# Editing a minibinder against an N-acetylmuramoyl-L-alanine amidase

The target was an N-acetylmuramoyl-L-alanine amidase from Alphaproteobacteria, possibly a single domain of the enzyme.

Target sequence: MSTDGFPGAIWIPAHTDRYARRDSRTIDEIVLHITEGGTDKAEITAHNAFGGPKYLQGGKWMQQAAHYIVGRDGTVVQCVRHKDVAYHAGTANDWTVGIEHNTRGGGSSKDTKLTAAQYMKSAELVLWLCRMLGFAADRYHISGHSEVDPGTTHSSCPGRVLNWDLYMAALSDQQEIAQGRTPMRLWNDNEI

Starting minibinder: MSKFELFKQEMAKVEAYKENKKRKAKKFGVPYEDSSGESPYDEFERILSKIDPELGEAYRRLR

Co-folded model of the target and the binder:
Amino acid sequence: MSTDGFPGAIWIPAHTDRYARRDSRTIDEIVLHITEGGTDKAEITAHNAFGGPKYLQGGKWMQQAAHYIVGRDGTVVQCVRHKDVAYHAGTANDWTVGIEHNTRGGGSSKDTKLTAAQYMKSAELVLWLCRMLGFAADRYHISGHSEVDPGTTHSSCPGRVLNWDLYMAALSDQQEIAQGRTPMRLWNDNEI
Amino acid sequence: MSKFELFKQEMAKVEAYKENKKRKAKKFGVPYEDSSGESPYDEFERILSKIDPELGEAYRRLR
Repeated sequence: MSTDGFPGAIWIPAHTDRYARRDSRTIDEIVLHITEGGTDKAEITAHNAFGGPKYLQGGKWMQQAAHYIVGRDGTVVQCVRHKDVAYHAGTANDWTVGIEHNTRGGGSSKDTKLTAAQYMKSAELVLWLCRMLGFAADRYHISGHSEVDPGTTHSSCPGRVLNWDLYMAALSDQQEIAQGRTPMRLWNDNEI
Repeated sequence: MSKFELFKQEMAKVEAYKENKKRKAKKFGVPYEDSSGESPYDEFERILSKIDPELGEAYRRLR
């Protein structure tokens, strides 16, 4: 079990081809991703997407991984230790922690948006990470994949599926909960 | 990969980080934050030492 990870996360290690080992590194940014299909389950993504060796597809090495995955039911899986560099955001890999979110697609339909469980659990994870790593939990330090990697994927990852107003509201509510106060929003799938 | 190529790769990462911070400073309308308060000489020494500790030590003595 990883001792540096989010409390309650399930440890399912990524294949060693999918990250670079480091003795230490400076981390000051969190990057949010969506899977755009395949499964609702974080554990399945960990095994199927990150658990195998790198492979060639169309002349390109497929060796991506993220540090965490948040399943549609709010299950959190950790695949890479914080000190190690997961391949999730191009040149931004070096200073970031990557968080995947299981989604049912990348479009703007109602079936592809994050669940209430994902918003709340991802926000809890991010708040914890920001405190553990020593930086503010704000949009300066919390970015979408496409925002930090402008020369790569042209997808709106995660911007079509992850509503930033809702995400920041979840983060604010997790801060209130941590202080023993009541959240401002009712978090269920019918209200978001 | 040669030590020279590794050094170039590390310098490119530092540049990408600085560009990311400049982009964010512009986006959020705040002054650009200096990443570490390092002088260019401190930065160069740190990166050099990461790739080749003996060469980094030599640089530190001579700078």

Every structure and outcome described here was computed, and none rests on a binding measurement.

## Helix 1 and the target's W95

The first mutant, A16E+Y17N+N20E, was compared with the starting design, which served as the initial baseline. All three original side chains lay against the target's W95. The binder's Y17 also hydrogen-bonded to target D28, and its N20 to target E29.

Predicted affinity decreased sharply, and the mutant could not be placed reliably on the target. The edits removed an aromatic ring and brought acidic side chains toward an already acidic surface, so lost packing and charge repulsion may both have contributed.

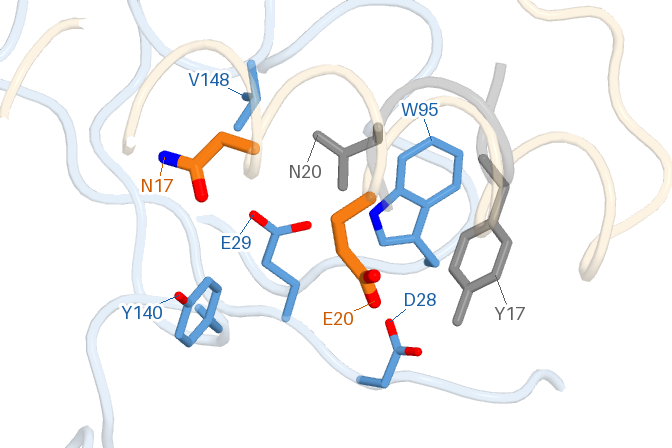
N20E and Y17N are shown near target D28, E29 and W95, with old side chains in gray, new ones in orange and target residues in blue. Throughout, dashed lines are the polar contacts of just the one model drawn; a bond that most other predictions lack is treated as absent in the text.

The next mutant was K13L+K24F+E33H. The binder's K13 formed a salt bridge with target D94, though it also sat near the like-charged R22. Its K24 formed a salt bridge with target E29 and hydrogen bonds to S143 and the backbone of Y140. Binder E33, in a loop, had no consistent partner.

This mutant underperformed badly in silico and had no dependable binding mode. K24F was a plausible culprit, since phenylalanine can replace none of the polar bonds of a lysine amino group, but the edit was not tested alone.

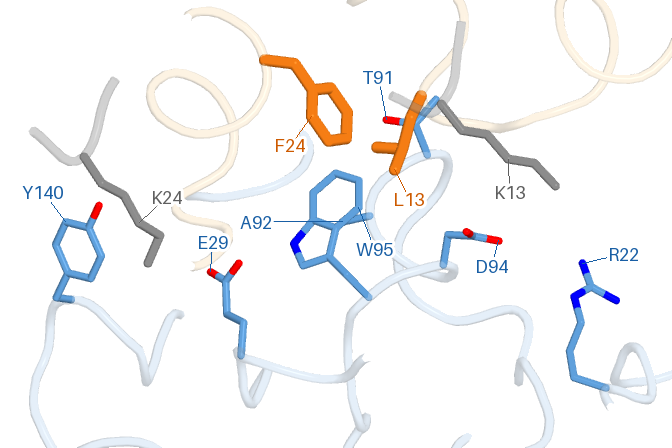
K24F and K13L are overlaid on the baseline pose, near target E29, D94, W95 and Y140.

K13R+A16S changed the binder lysine paired with target D94 and the alanine resting on target W95.

The result was a poorer predicted binder. R13 kept the salt bridge to D94, while S16 only grazed target T91 and W95. A hydroxyl may have suited the tryptophan face less well than a methyl group alone, but such small contact changes did not clearly explain the loss.

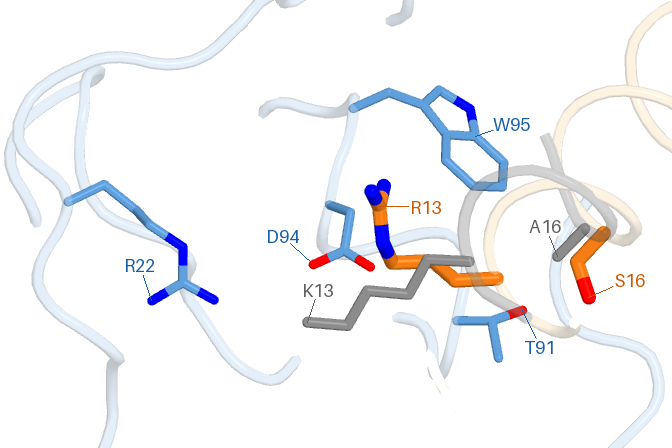
K13R and A16S are shown with target R22, T91, D94 and W95.

## Helix 1 and the target's R139, Y140 and E147

A25Q+K27M lay farther along the same helix. The binder's A25 made only glancing contact with target Y140, and its K27 formed a salt bridge with target E147 while lying close to R139.

The pair was expected to hurt binding. Q25 gained a hydrogen bond and packing with Y140, and binder K24 gained a hydrogen bond to the R139 backbone, but M27 lost steady contact with the target. The new bonds may have been too little to repay the lost charge pair.

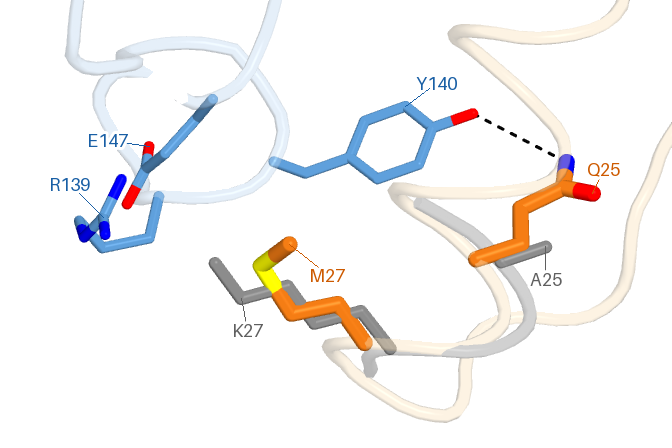
K27M and A25Q appear beside target R139, Y140 and E147.

In Y17D+K21R+F28Y, the edits replaced the binder tyrosine that touched target D28 and W95, the lysine that paired with D28 and leaned on Y140, and the phenylalanine that covered R139 and Y140.

Predicted affinity decreased, and the binder settled into a different pose. D17 and R21 now lay against target R139, an unfavorable charge pairing for R21, while Y28 hydrogen-bonded to target E29 and W95. An aspartate at position 17 would probably have been repelled by target D28 in the original pose, which may have encouraged the shift.

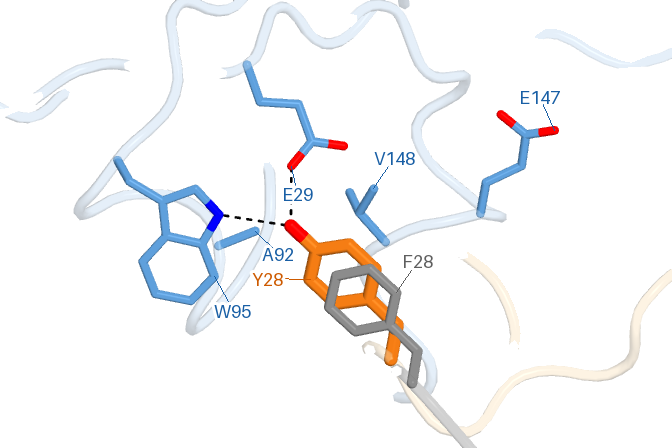
F28Y is shown near target E29, A92, W95 and V148, with the old binder overlaid on the mutant's pose.

K13L+N20V+F28V put aliphatic side chains at three positions of helix 1. Until then, binder K13 had paired with target D94, N20 had bonded to E29 and touched W95, and F28 had lain over R139 and Y140.

This mutant outperformed the baseline in silico and replaced it, so all three edits were carried forward. L13 rested against target D94 and W95, V20 fitted against W95 and V148, and V28 still reached R139 and Y140. Nearby, binder K21 gained a salt bridge to target E29 as K24 lost its own, and A16 left W95.

Nonpolar contact around the tryptophan and removal of the positive charge near target R22 were likely benefits, although no edit could be credited individually. The tolerance of K13L here also pointed toward K24F or E33H as the cause of the earlier loss.

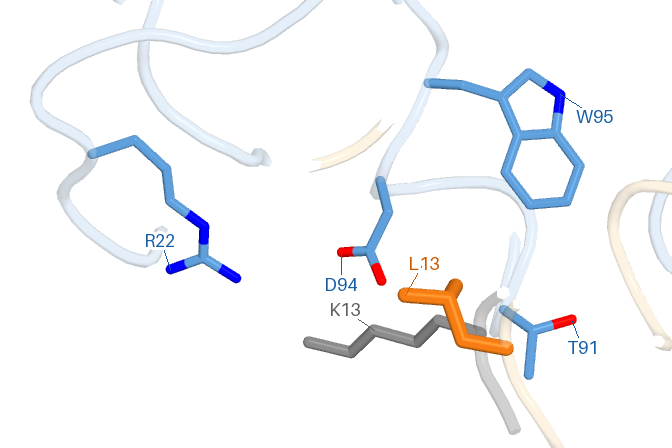
K13L is shown among target R22, T91, D94 and W95.

## The binder's loop and helix 2

E33R+K50L was built on this new baseline. The binder's E33 still had no steady partner. Its K50, in helix 2, lay against target T26 and D28, with backbone hydrogen bonding to the former and a salt bridge to the latter.

The edits were predicted to stabilize the complex, and both were kept in the next baseline. R33 formed a salt bridge with target D138 and lay against Y140, while L50 nestled among target T26, I27, D28 and W95. Binder K24 recovered its salt bridge to E29 and its hydrogen bond to the Y140 backbone, and L13 left D94.

The charge reversal probably gave an idle loop position a useful partner. Leucine, meanwhile, may have offered enough nonpolar contact to offset the lysine's lost bonds. Their separate contributions remained unknown.

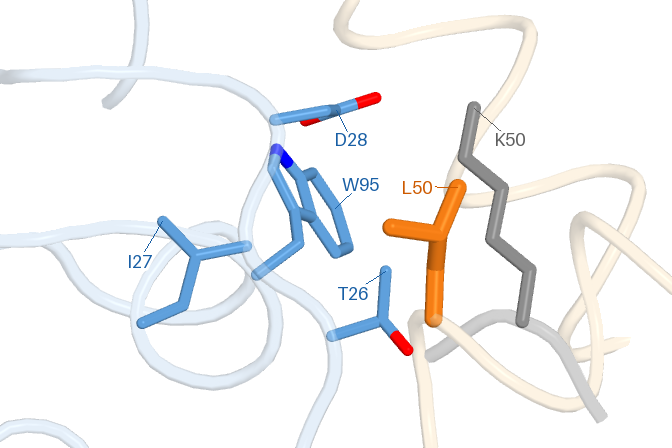
K50L is shown against target T26, I27, D28 and W95.

## The end of helix 1 and its neighbors across the interface

R23Y+V28A altered a binder arginine that just brushed target P150 and the valine that now lay against target R139 and E147.

The mutant was a much poorer predicted binder, with no reliable placement on the target. Alanine may have been too short to fill the space at position 28, or tyrosine may have fitted badly at position 23.

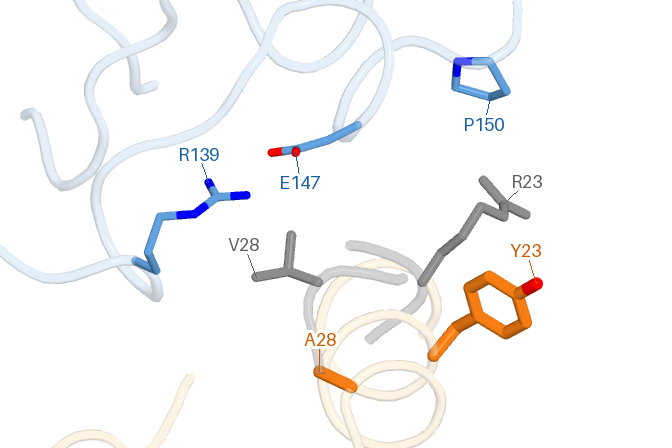
V28A and R23Y are overlaid on the baseline pose, with target R139, E147 and P150.

The mutant K21R+V28K+L50Q came next. In the baseline, binder K21 bridged target D28 and E29, V28 touched R139 and E147, and L50 occupied the patch formed by T26, I27, D28 and W95.

Predicted affinity fell steeply, and no trustworthy pose emerged. Glutamine would have made position 50 polar, and lysine at position 28 would have brought a positive charge close to target R139. K21R preserved its charge, but it had now appeared in two losing mutants and could not be assumed harmless.

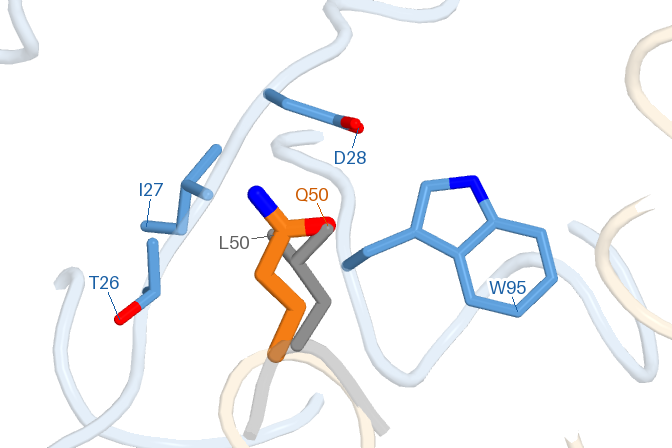
L50Q is overlaid on the baseline pose, beside target T26, I27, D28 and W95.

## Helix 3 and the target's R25

R33K+P53W changed the binder arginine that engaged target D138 and Y140, together with a proline in helix 3 that rested on target R25.

The combination was predicted to destabilize the complex greatly. K33 kept the same kinds of contact as the arginine. W53, however, lay against target R22 instead of R25, and binder I51 lost its backbone hydrogen bond to R22. This suggested that the bulky tryptophan had disturbed the local fit, although a cost from R33K could not be excluded.

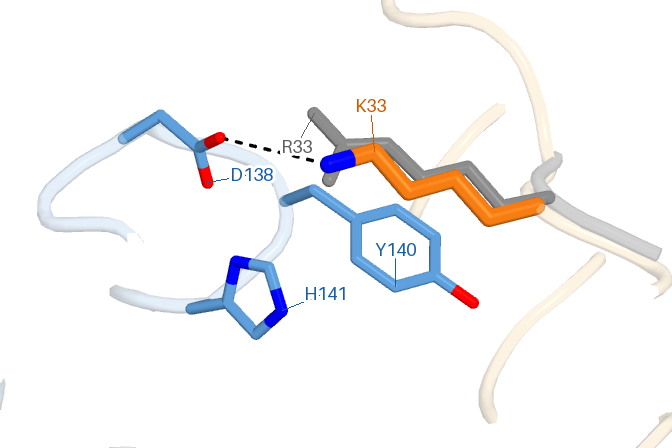
R33K is shown with target D138, Y140 and H141.

K21W+A25M+P53E replaced the binder lysine between target D28 and E29, the alanine at the edge of Y140, and the proline against R25.

These edits were expected to hurt severely, and the model found no convincing complex. Tryptophan could not have maintained the lysine's salt bridges, and methionine may have crowded Y140. Glutamate might in principle have paired with R25, but any such benefit failed to rescue the mutant.

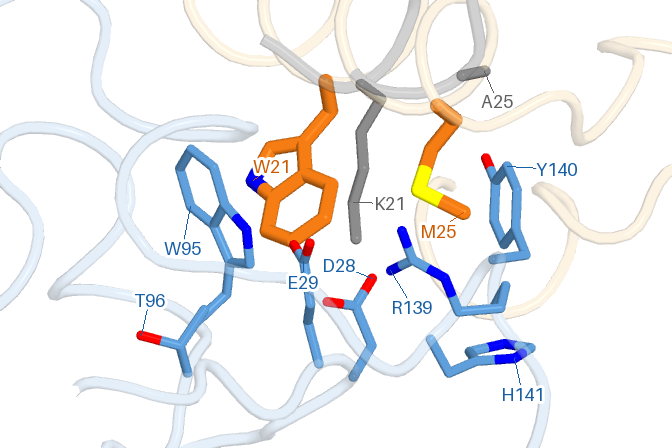
K21W and A25M are overlaid on the baseline pose, near target D28, E29, W95 and Y140.

## Contacts with the target's W95 and Y140

Y17M+V28N edited two positions in helix 1. The binder's Y17 hydrogen-bonded to target D28 while touching W95, and its V28 lay against R139 and E147.

The mutant fell far short of the baseline in silico, leaving its pose uncertain. Methionine retained nonpolar character but lacked the ring and hydroxyl of tyrosine, and asparagine made a packing position polar. Either change could have accounted for the result.

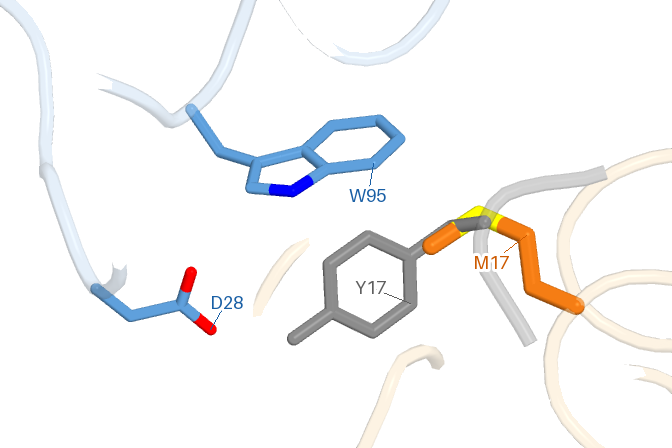
Y17M is overlaid on the baseline pose, next to target D28 and W95.

Y32Q+P53A replaced a binder loop tyrosine that only skimmed target Y140 and the proline that touched target R25.

A large decrease in predicted affinity followed, with no dependable binding mode. Such light contacts did not readily explain it. Proline restricts the backbone and tyrosine can support a fold, so these residues may have helped hold the binder in shape. All three mutants lacking P53 did badly, though each carried other edits.

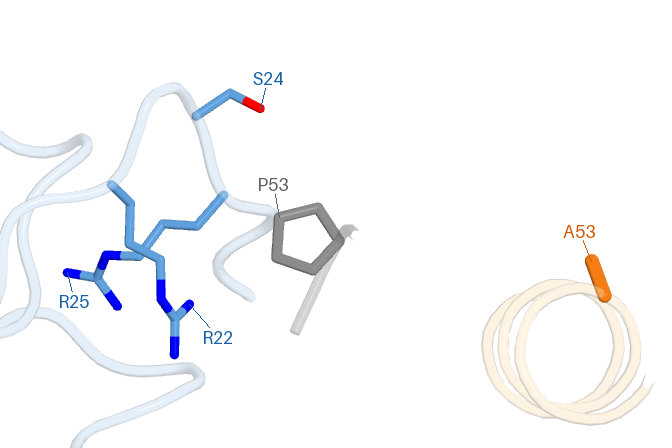
P53A is overlaid on the baseline pose, near target R22, S24 and R25.

## Around the target's D28 and E29

In A25W+L50E, the original residues were the small binder alanine beside target Y140 and the leucine against target T26, I27, D28 and W95.

This was a far poorer predicted binder, and it could not be positioned with confidence. Glutamate would have placed a negative charge beside target D28 while giving up nonpolar contact. Tryptophan may also have been too large for position 25, where glutamine and methionine had likewise appeared only in losing mutants.

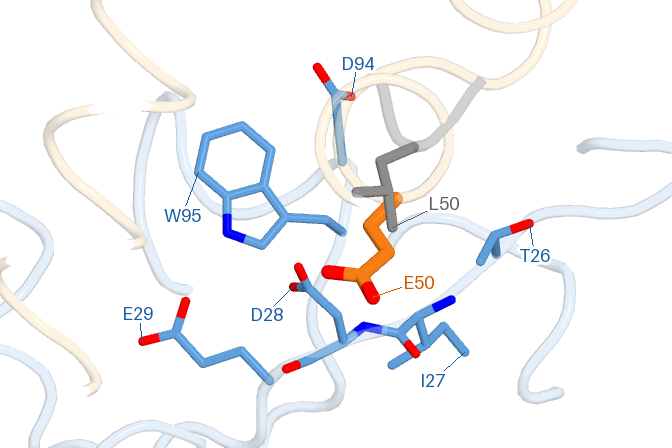
L50E is overlaid on the baseline pose, among target T26, I27, D28, E29 and W95.

R23Q+K24M+P31I combined edits in helix 1 and the following loop. Binder R23 and P31 made only marginal contact with target P150 and Y140, respectively. K24 formed a salt bridge with target E29, hydrogen-bonded to S143 and the backbones of R139 and Y140, and lay against E147 and V148.

The edits were predicted to destabilize the complex severely, and no reliable pose remained. Methionine resembles lysine in length but lacks its charged amino group, so loss of that polar network was the likeliest explanation. This agreed with the mutant containing K24F, although neither edit was isolated.

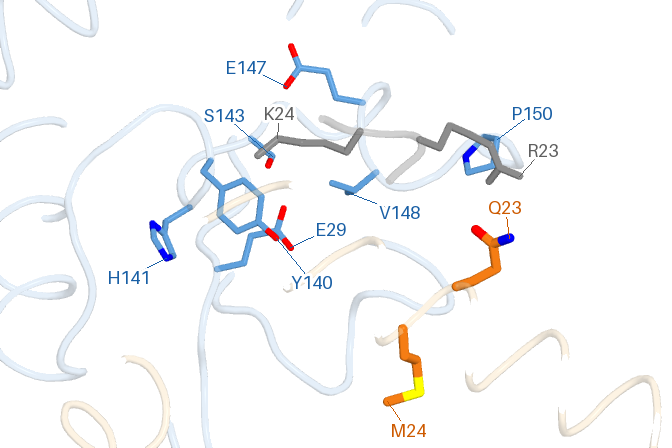
K24M and R23Q are overlaid on the baseline pose, with target E29, Y140, S143, E147, V148 and P150.

## The whole interface

The best design was K13L+N20V+F28V+E33R+K50L. It was a far better predicted binder than the starting design, and its interface was modelled with confidence.

Final sequence: MSKFELFKQEMALVEAYKEVKKRKAKKVGVPYRDSSGESPYDEFERILSLIDPELGEAYRRLR

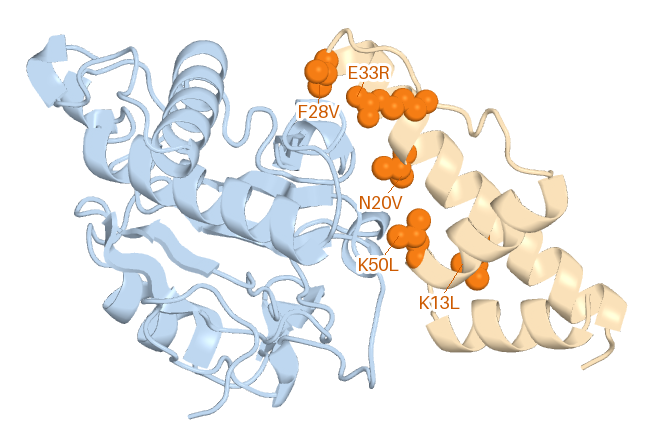
The final complex is shown with the target in pale blue, the binder in pale orange and the side chains that differ from the start as orange spheres.

The predictions favored nonpolar side chains around the target's W95, supplied by binder V20, L50 and I51, together with Y17, whose hydroxyl also reached target D28. They favored positive charges facing the acidic residues: binder K21 at target D28 and E29, K24 at E29 and the adjoining hydrogen-bond acceptors, and R33 at D138. At the margins, the preferred design had binder K27 against target E147, V28 against R139 and E147, V30 against Y140, and P53 against R25.

The changes to avoid, judging from mutants that always combined several edits, were acidic side chains near the target's D28 and E29, nonpolar replacements for binder K21 or K24, and loss of Y17 or P53. The predictions also disfavored enlarging binder A25, shrinking V28 or making it polar, and replacing L50 with glutamine or glutamate.